Biochemist: Which surface of the target does this nanobody cover? The target is an Htaa domain-containing protein from Microbacterium, possibly just one domain.

Target: MTALRWGIKKSLHEYVRSAEGSIEVADGARLDGDEVIFPADDGVEGAFTGSVRFLAHGGMMDWRLAAPHLEDGGSIVTIGGRRGARVQFASVEAGEVSLTLDGAILLGNFYAPGTALDPLRVE

Starting nanobody: QVQLQESGGGLVQAGGSLRLSCAASGSISSSGFMGWYRQAPGKQRELVAVIKNSQTNDADSVKGRFTISRDNAKNTVYLQMDSLRPEDTAVYYCNAFWPPASPKPYWGQGTQVTVSS

Folding the sequences together gives this model.
């Protein structure tokens, strides 16, 4: 069984909870503590389904990350946007996950490009 | 590292006003979240108001009575509390979260507000 286990960023989970916000999963994704478990997209190598949504402050924070894909031999993580458009969300180098410019924009420029994200694991 | 210092708490009669201040030491951009939480005896800490850039969000229980504002030149956030009620009695905590300055939120030590009937 294959799934992507990835928290995105642990401190974001902590912040949303402290702000009395919500972390919502859908489309087969599950929460396990500060990690999101994204199920494999059947028959598509490196593709996963499911989504996570971080909500806080009456909608001042509302970020949805859907269908992560590991591309370019696992060096790029893309995230599904509206109507199926893919965003290059993070880069992976030697197991280190870093937020891209486009990923930072997707997260409302709350984090700078190059910010270290949680490690990810295919299981 | 950012440190937060609250001031302006005290004792006030119902219907009165207080203005809380929270001065931040260190660099926090106006694009970070700053806000106020409160905790009454025997209750969980709850959000009161939050500000990011020019956007604000207030808890329903204080909407129309409390106003959060920010002076970026002084790196200070204010909570203007009008029409105070005894149920507003609590310790008020300043909070800030801006990941470029710190991966974790900062909390102040709190300032007591007591509203007498």
């Amino acid at each position: 069984m294959t799934a992507l286990r990835w928290g995105i960023k642990k401190s974001l989970h902590e912040y949303v909870r402290s702000a009395e916000g919500s972390i919502e999963v859908a489309d087969g994704a599950r929460l396990d503590g500060d990690e999101v478990i994204f199920p494999a997209d059947d028959g598509v190598e490196g593709a996963f389904t499911g989504s996570v949504r971080f909500l806080a402050h009456g909608g001042m924070m509302d970020w949805r990350l859907a269908a992560p894909h590991l591309e370019d031999g696992g060096s790029i993580v893309t995230i599904g946007g509206r109507r199926g458009a893919r965003v290059q969300f993070a880069s992976v180098e030697a197991g280190e996950v870093s937020l891209t410019l486009d990923g930072a924009i997707l997260l409302g420029n709350f984090y700078a490009p190059g910010t270290a994200l949680d490690p990810l694991r295919v299981e | 590292q950012v440190q937060l210092q609250e001031s302006g708490g005290g004792l006030v009669q119902a219907g009165g006003s207080l203005r809380l201040s929270c001065a931040a030491s260190g660099s926090i951009s106006s694009s970070g979240f700053m806000g106020w939480y409160r905790q009454a005896p025997g209750k969980q800490r709850e959000l009161v108001a939050v500000i990011k850039n020019s956007q604000t969000n207030d808890a329903d229980s204080v909407k129309g009575r409390f106003t959060i504002s920010r002076d970026n030149a002084k790196n200070t956030v204010y909570l203007q509390m009008d029409s105070l009620r005894p149920e507003d009695t609590a310790v008020y905590y300043c909070n800030a979260f801006w990941p470029p300055a710190s991966p974790k939120p900062y909390w102040g030590q709190g300032t007591q507000v007591t509203v007498s009937s």

Structural biologist: It covers a helical stretch bearing target Ser11, Tyr15 and Ala19, the adjoining Glu20, and loops around His57, Met60 and Phe110. Numbering is sequential along each chain, without an antibody scheme. All structures and effects on binding here are computed, not measured.

Biochemist: Does F97G+P103N, in the binder's CDR3, make the association less stable?

Structural biologist: No, it is predicted to become more stable. Phe97 lies against target Tyr15 and Phe110, whereas glycine only grazes Tyr15. Asn103 touches target Ser11 without proline's backbone hydrogen bond. The pose shifts, perhaps because the bulky ring is gone: binder Arg45 gains a salt bridge to target Glu20, and binder Asn57 a hydrogen bond to target Gly58's backbone, while some other contacts lapse. Neither mutation can be credited alone. This mutant becomes the parent.

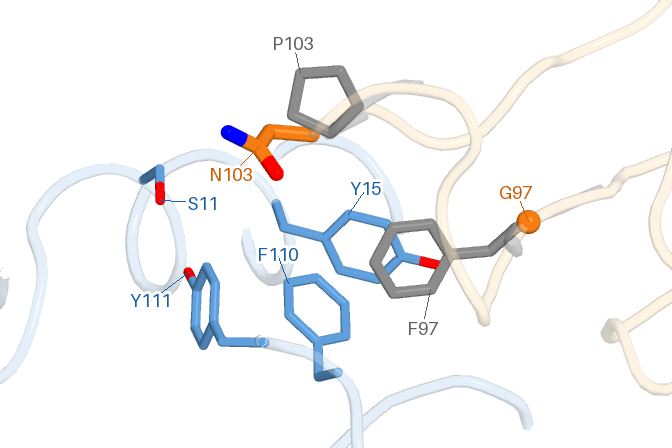
F97G+P103N near target Ser11, Tyr15, Phe110 and Tyr111, with the old binder overlaid on the new pose, old side chains gray, new ones orange and target residues blue. Each close-up shows one of several predicted models, with close polar atoms joined by dashes; a bond that most other predictions lack is treated as absent in the text.

Biochemist: Is Q55I+W98A a help, a hindrance or neither?

Structural biologist: Neither, by prediction, so the parent stays. In CDR2, isoleucine meets target Met60 as glutamine does. Ala98 gives up tryptophan's backbone hydrogen bond to target Tyr15 and its broad packing, including against His57 and Trp63. New contacts, such as binder Pro99 against target Phe110, may compensate.

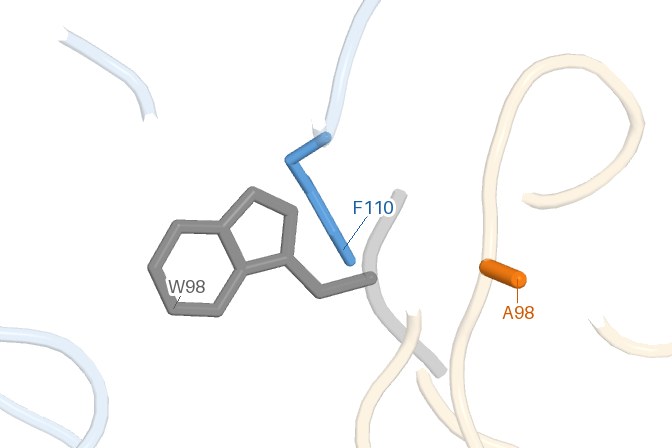
W98A beside target Phe110, with the old binder overlaid on the new pose.

Biochemist: True or false: W98L boosts affinity.

Structural biologist: False; predicted affinity stays level, and the parent is kept. Leucine finds no lasting contact, while binder Pro99 again meets target Phe110. Despite its many contacts, Trp98 seems dispensable in this parent.

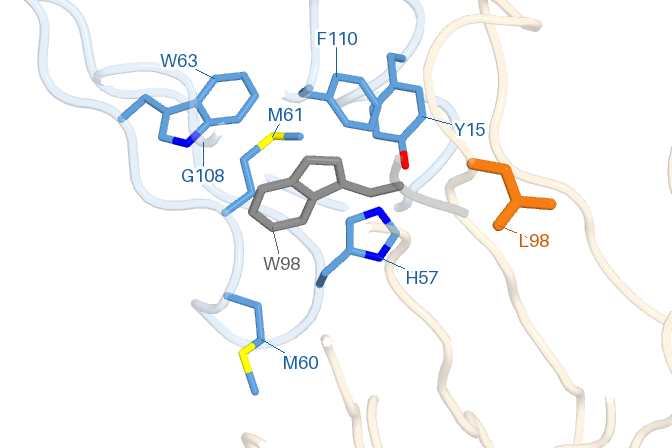
W98L with target residues including Tyr15, His57, Trp63 and Phe110.

Biochemist: Characterise the outcome of F33H+P105M.

Structural biologist: Severely impaired binding is predicted. In the parent, Phe33 in CDR1 rests against target His57, and Pro105 in CDR3 against target Tyr15, Ser18 and Ala19. The mutant cannot be placed reliably, so contacts cannot say whether the more polar ring or the longer side chain is responsible.

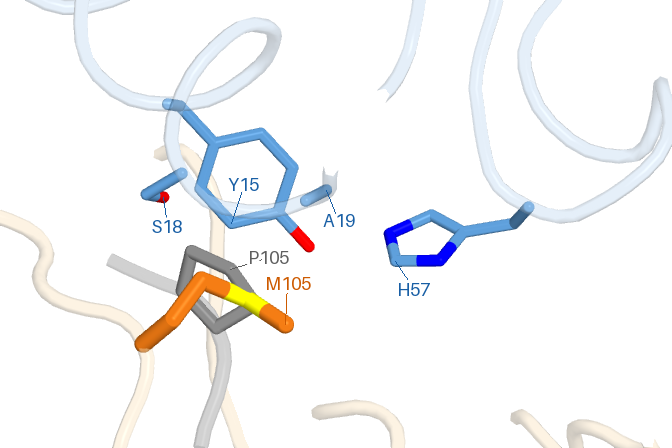
P105M with target Tyr15, Ser18, Ala19 and His57.

Biochemist: Rate Q55R+P105T as positive, negative or null for affinity.

Structural biologist: Positive, the prediction says, and this becomes the parent. Arg55 has less contact with target Met60 than glutamine does. Thr105 still sits against target Tyr15 and Ala19 and adds hydrogen bonds with Ser18. Unlike proline, threonine offers a hydroxyl and a backbone NH, a plausible source of the gain, though the two mutations are not separated.

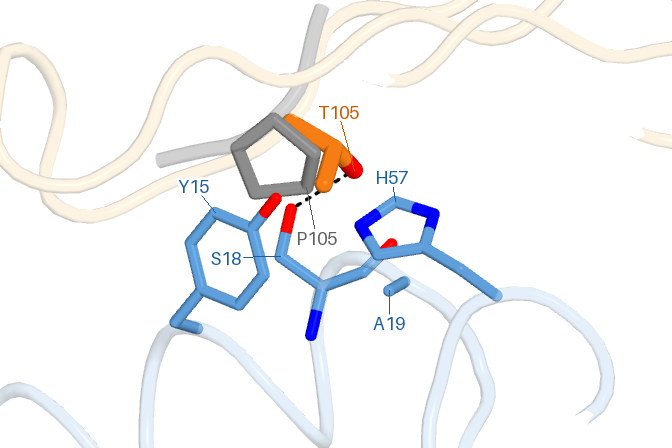
P105T with target Tyr15, Ser18, Ala19 and His57.

Biochemist: Does V50L+T105K destabilise the association?

Structural biologist: Yes, greatly, as modelled. Val50 in CDR2 nestles against target His57 and Met60, where leucine may be too large, and lysine removes the Thr105 hydroxyl beside target Ser18. Both explanations are tentative, since no dependable arrangement emerges.

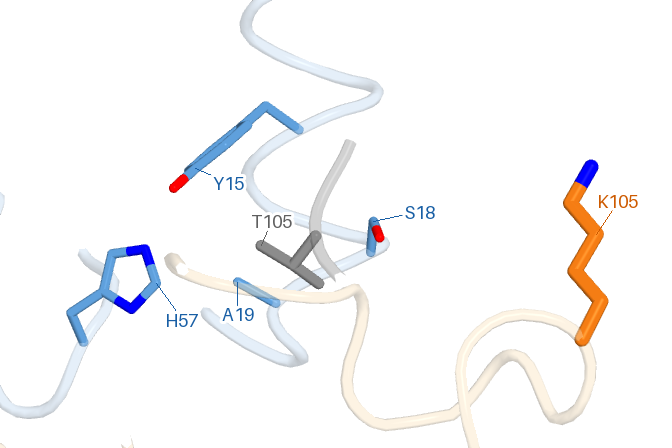
T105K overlaid on the parent's pose, near target Tyr15, Ser18, Ala19 and His57.

Biochemist: What is your verdict on F33N+G97L?

Structural biologist: A large predicted hindrance. Asparagine removes a ring that contacts target His57, Met60 and Phe110, while leucine restores bulk where Gly97 skims target Tyr15. Lost packing or crowding could be to blame, but the mutant's placement is uncertain.

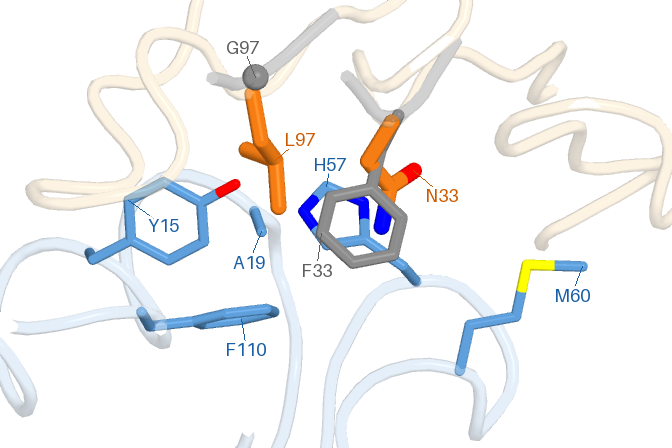
F33N+G97L overlaid on the parent's pose, near target Tyr15, His57, Met60 and Phe110.

Biochemist: True or false: R55P+S102A raises affinity.

Structural biologist: False; computed affinity falls sharply, with no trustworthy binding geometry. Arg55 only brushes target Met60, as Ser102 does target Tyr15, so contacts don't explain it. Proline might distort CDR2 by restricting its backbone.

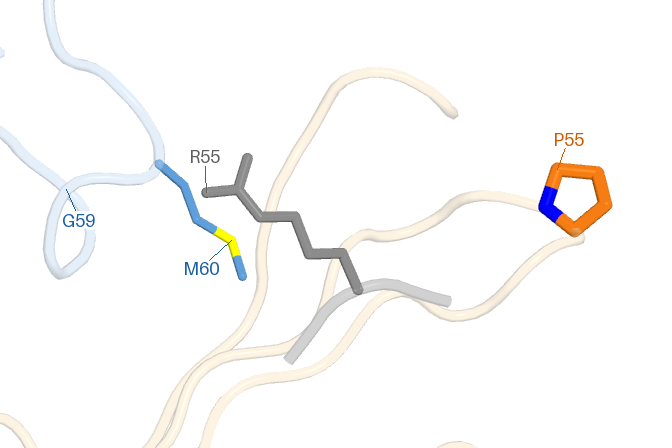
R55P overlaid on the parent's pose, near target Gly59 and Met60.

Biochemist: How would you characterise R55H+T105S?

Structural biologist: Essentially unchanged binding is expected, so the parent stays. Histidine, like arginine, hardly reaches target Met60. Serine preserves the hydrogen bonds with target Ser18 and adds one to Ala19's backbone, suggesting that threonine's hydroxyl matters more than its methyl.

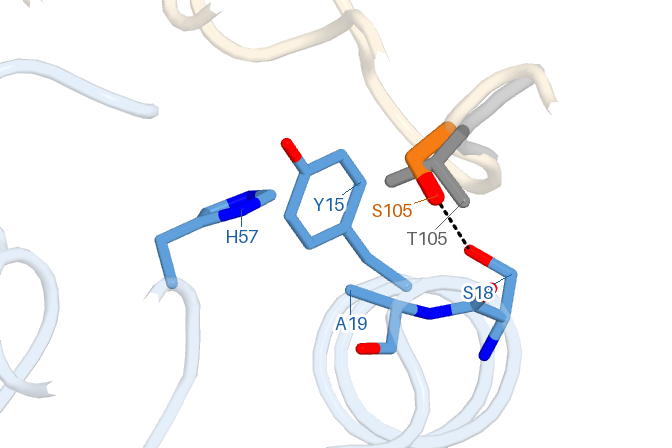
T105S with target Tyr15, Ser18, Ala19 and His57.

Biochemist: Is S102R positive, negative or null?

Structural biologist: Strongly positive for predicted affinity. Where serine merely grazes target Tyr15, this CDR3 arginine lies against target Phe110 and Tyr111 and hydrogen-bonds to Phe110's backbone. Its long side chain suits aromatic surfaces and ends in hydrogen-bond donors. Binder Trp98 also gains packing with target Tyr15 and Asn109. This is the new parent.

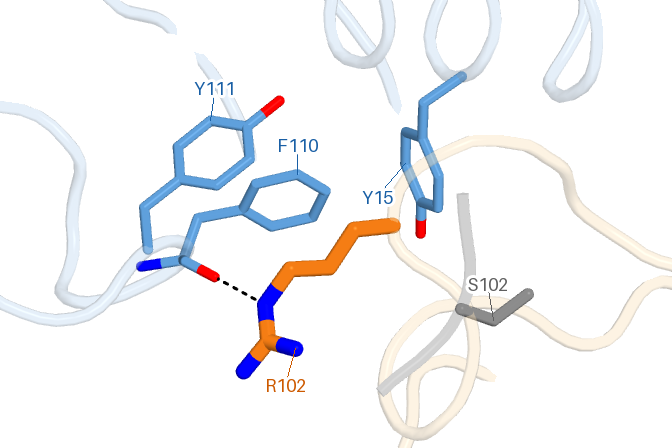
S102R with target Tyr15, Phe110 and Tyr111.

Biochemist: Does R55I+N103H make the complex less stable?

Structural biologist: Yes, much less stable in the prediction. Ile55 keeps contact with target Met60. Residue 103 leaves target Ser11 for Phe110 and Tyr111, with histidine bonding to Phe110's backbone while binder Arg102 loses that bond. Since isoleucine at 55 is tolerated in an earlier pair, I suspect competition between His103 and Arg102.

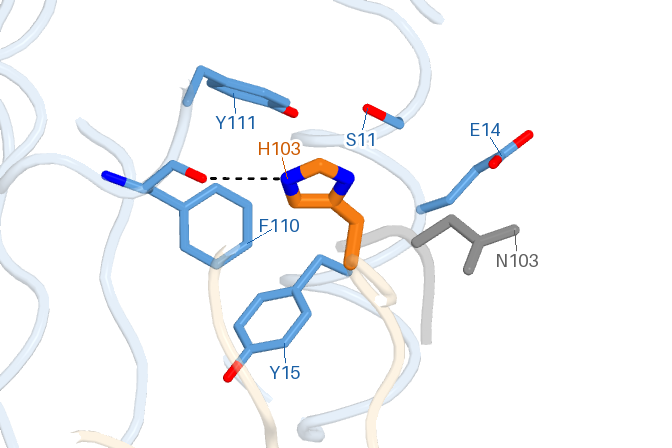
N103H with target Ser11, Glu14, Tyr15, Phe110 and Tyr111.

Biochemist: Does A101G+R102K help, hinder or do neither?

Structural biologist: It is predicted to hinder binding badly. Gly101 loses alanine's faint touch on target Tyr15, and lysine holds none of arginine's contacts with target Phe110 and Tyr111. Positive charge alone seems insufficient, although glycine may also loosen the loop.

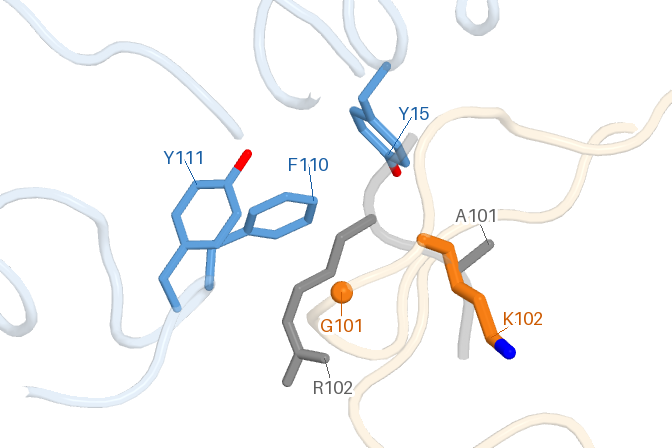
A101G+R102K with target Tyr15, Phe110 and Tyr111.

Biochemist: True or false: R55N+T105I improves affinity.

Structural biologist: False; expected affinity drops steeply. Asn55 has less contact with target Met60. Isoleucine keeps threonine's packing against the helix but loses the hydrogen bonds with target Ser18, and binder Arg102 loses its bond to target Phe110. That fits a role for the hydroxyl at 105, without isolating it.

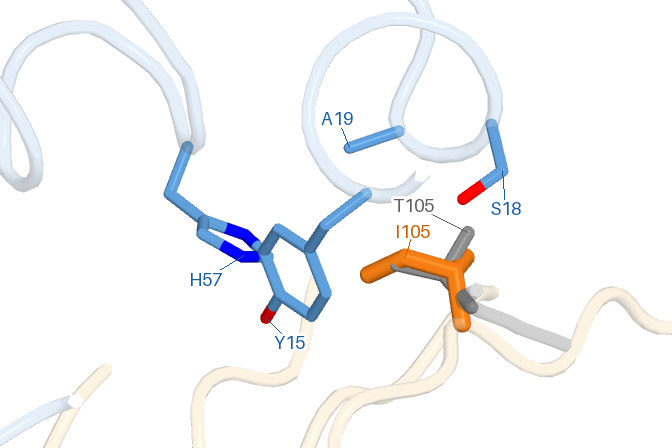
T105I with target Tyr15, Ser18, Ala19 and His57.

Biochemist: Characterise binding for R102I+N103V.

Structural biologist: Heavily impaired, as computed. Ile102 only skims target Phe110, without arginine's hydrogen bond or Tyr111 contact. Val103 trades asparagine's packing at target Ser11 for glancing contacts along the helix. These branched, nonpolar side chains probably lack the reach and polar groups needed here.

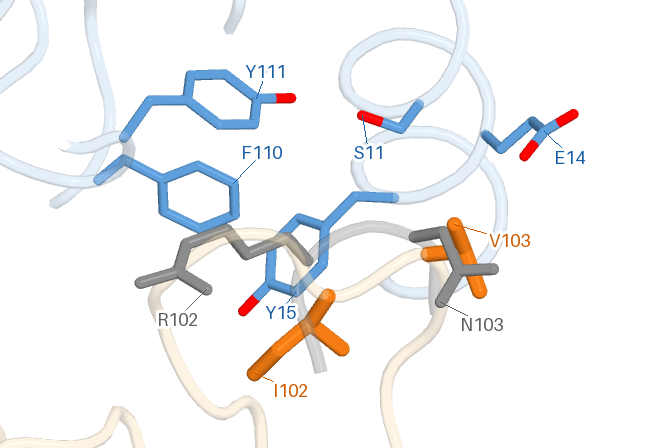
R102I+N103V with target Ser11, Glu14, Tyr15, Phe110 and Tyr111.

Biochemist: How do you rate F33V+V50Q?

Structural biologist: Negative for modelled affinity. Val33 retains target His57 but loses phenylalanine's contact with Met60. Gln50 still touches both and adds a hydrogen bond to His57, while binder Trp98 shifts its packing toward them from target Tyr15 and Asn109. The new bond may not repay the lost ring and the cost of burying an amide.

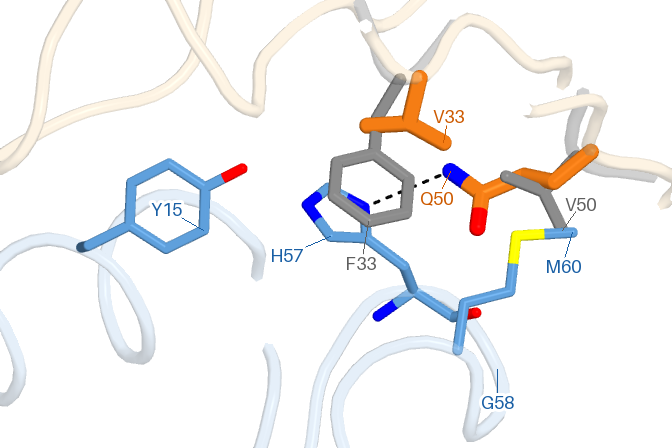
F33V+V50Q with target Tyr15, His57, Gly58 and Met60.

Biochemist: Does R102G weaken the association?

Structural biologist: Yes, it is predicted to be far weaker. Glycine gives up arginine's hold on target Phe110 and Tyr111, and binder Trp98 loses packing with target Tyr15 and Asn109. A new backbone hydrogen bond between binder Asn103 and target Tyr15 apparently cannot compensate. This single mutation isolates the arginine's importance.

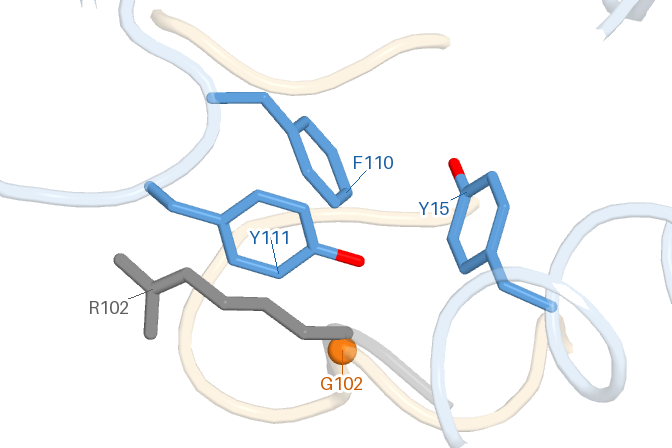
R102G with target Tyr15, Phe110 and Tyr111.

Biochemist: Which design is best overall?

Structural biologist: The one carrying Q55R+F97G+S102R+P103N+P105T. It is predicted to bind far better than the starting nanobody, with a confidently modelled interface.

Final nanobody: QVQLQESGGGLVQAGGSLRLSCAASGSISSSGFMGWYRQAPGKQRELVAVIKNSRTNDADSVKGRFTISRDNAKNTVYLQMDSLRPEDTAVYYCNAGWPPARNKTYWGQGTQVTVSS

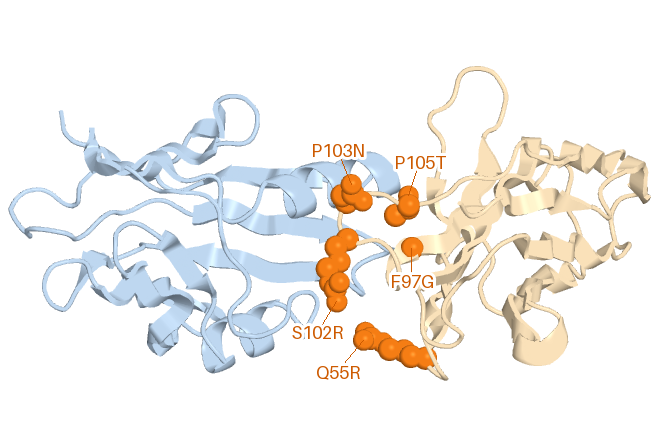
The final complex, with the target pale blue, the binder pale orange and side chains that differ from the start as orange spheres.

Biochemist: What does this target want from a binder?

Structural biologist: The predictions most clearly favor arginine at binder position 102, lying against target Phe110 and Tyr111 and bonding to the backbone there. On evidence from paired mutations, they also favor threonine or serine at 105 beside target Ser18, and nonpolar Phe33 and Val50 against target His57 and Met60. Gly97 with Asn103 accompanies a pose in which framework Arg45 pairs with target Glu20.

Position 55 appears fairly tolerant, and Trp98 is replaceable, at least before Thr105 and Arg102 arrive. The predictions argue against replacing Arg102 and, less certainly, against proline at 55, bulk at 97, histidine at 103 and larger side chains without a hydroxyl at 105.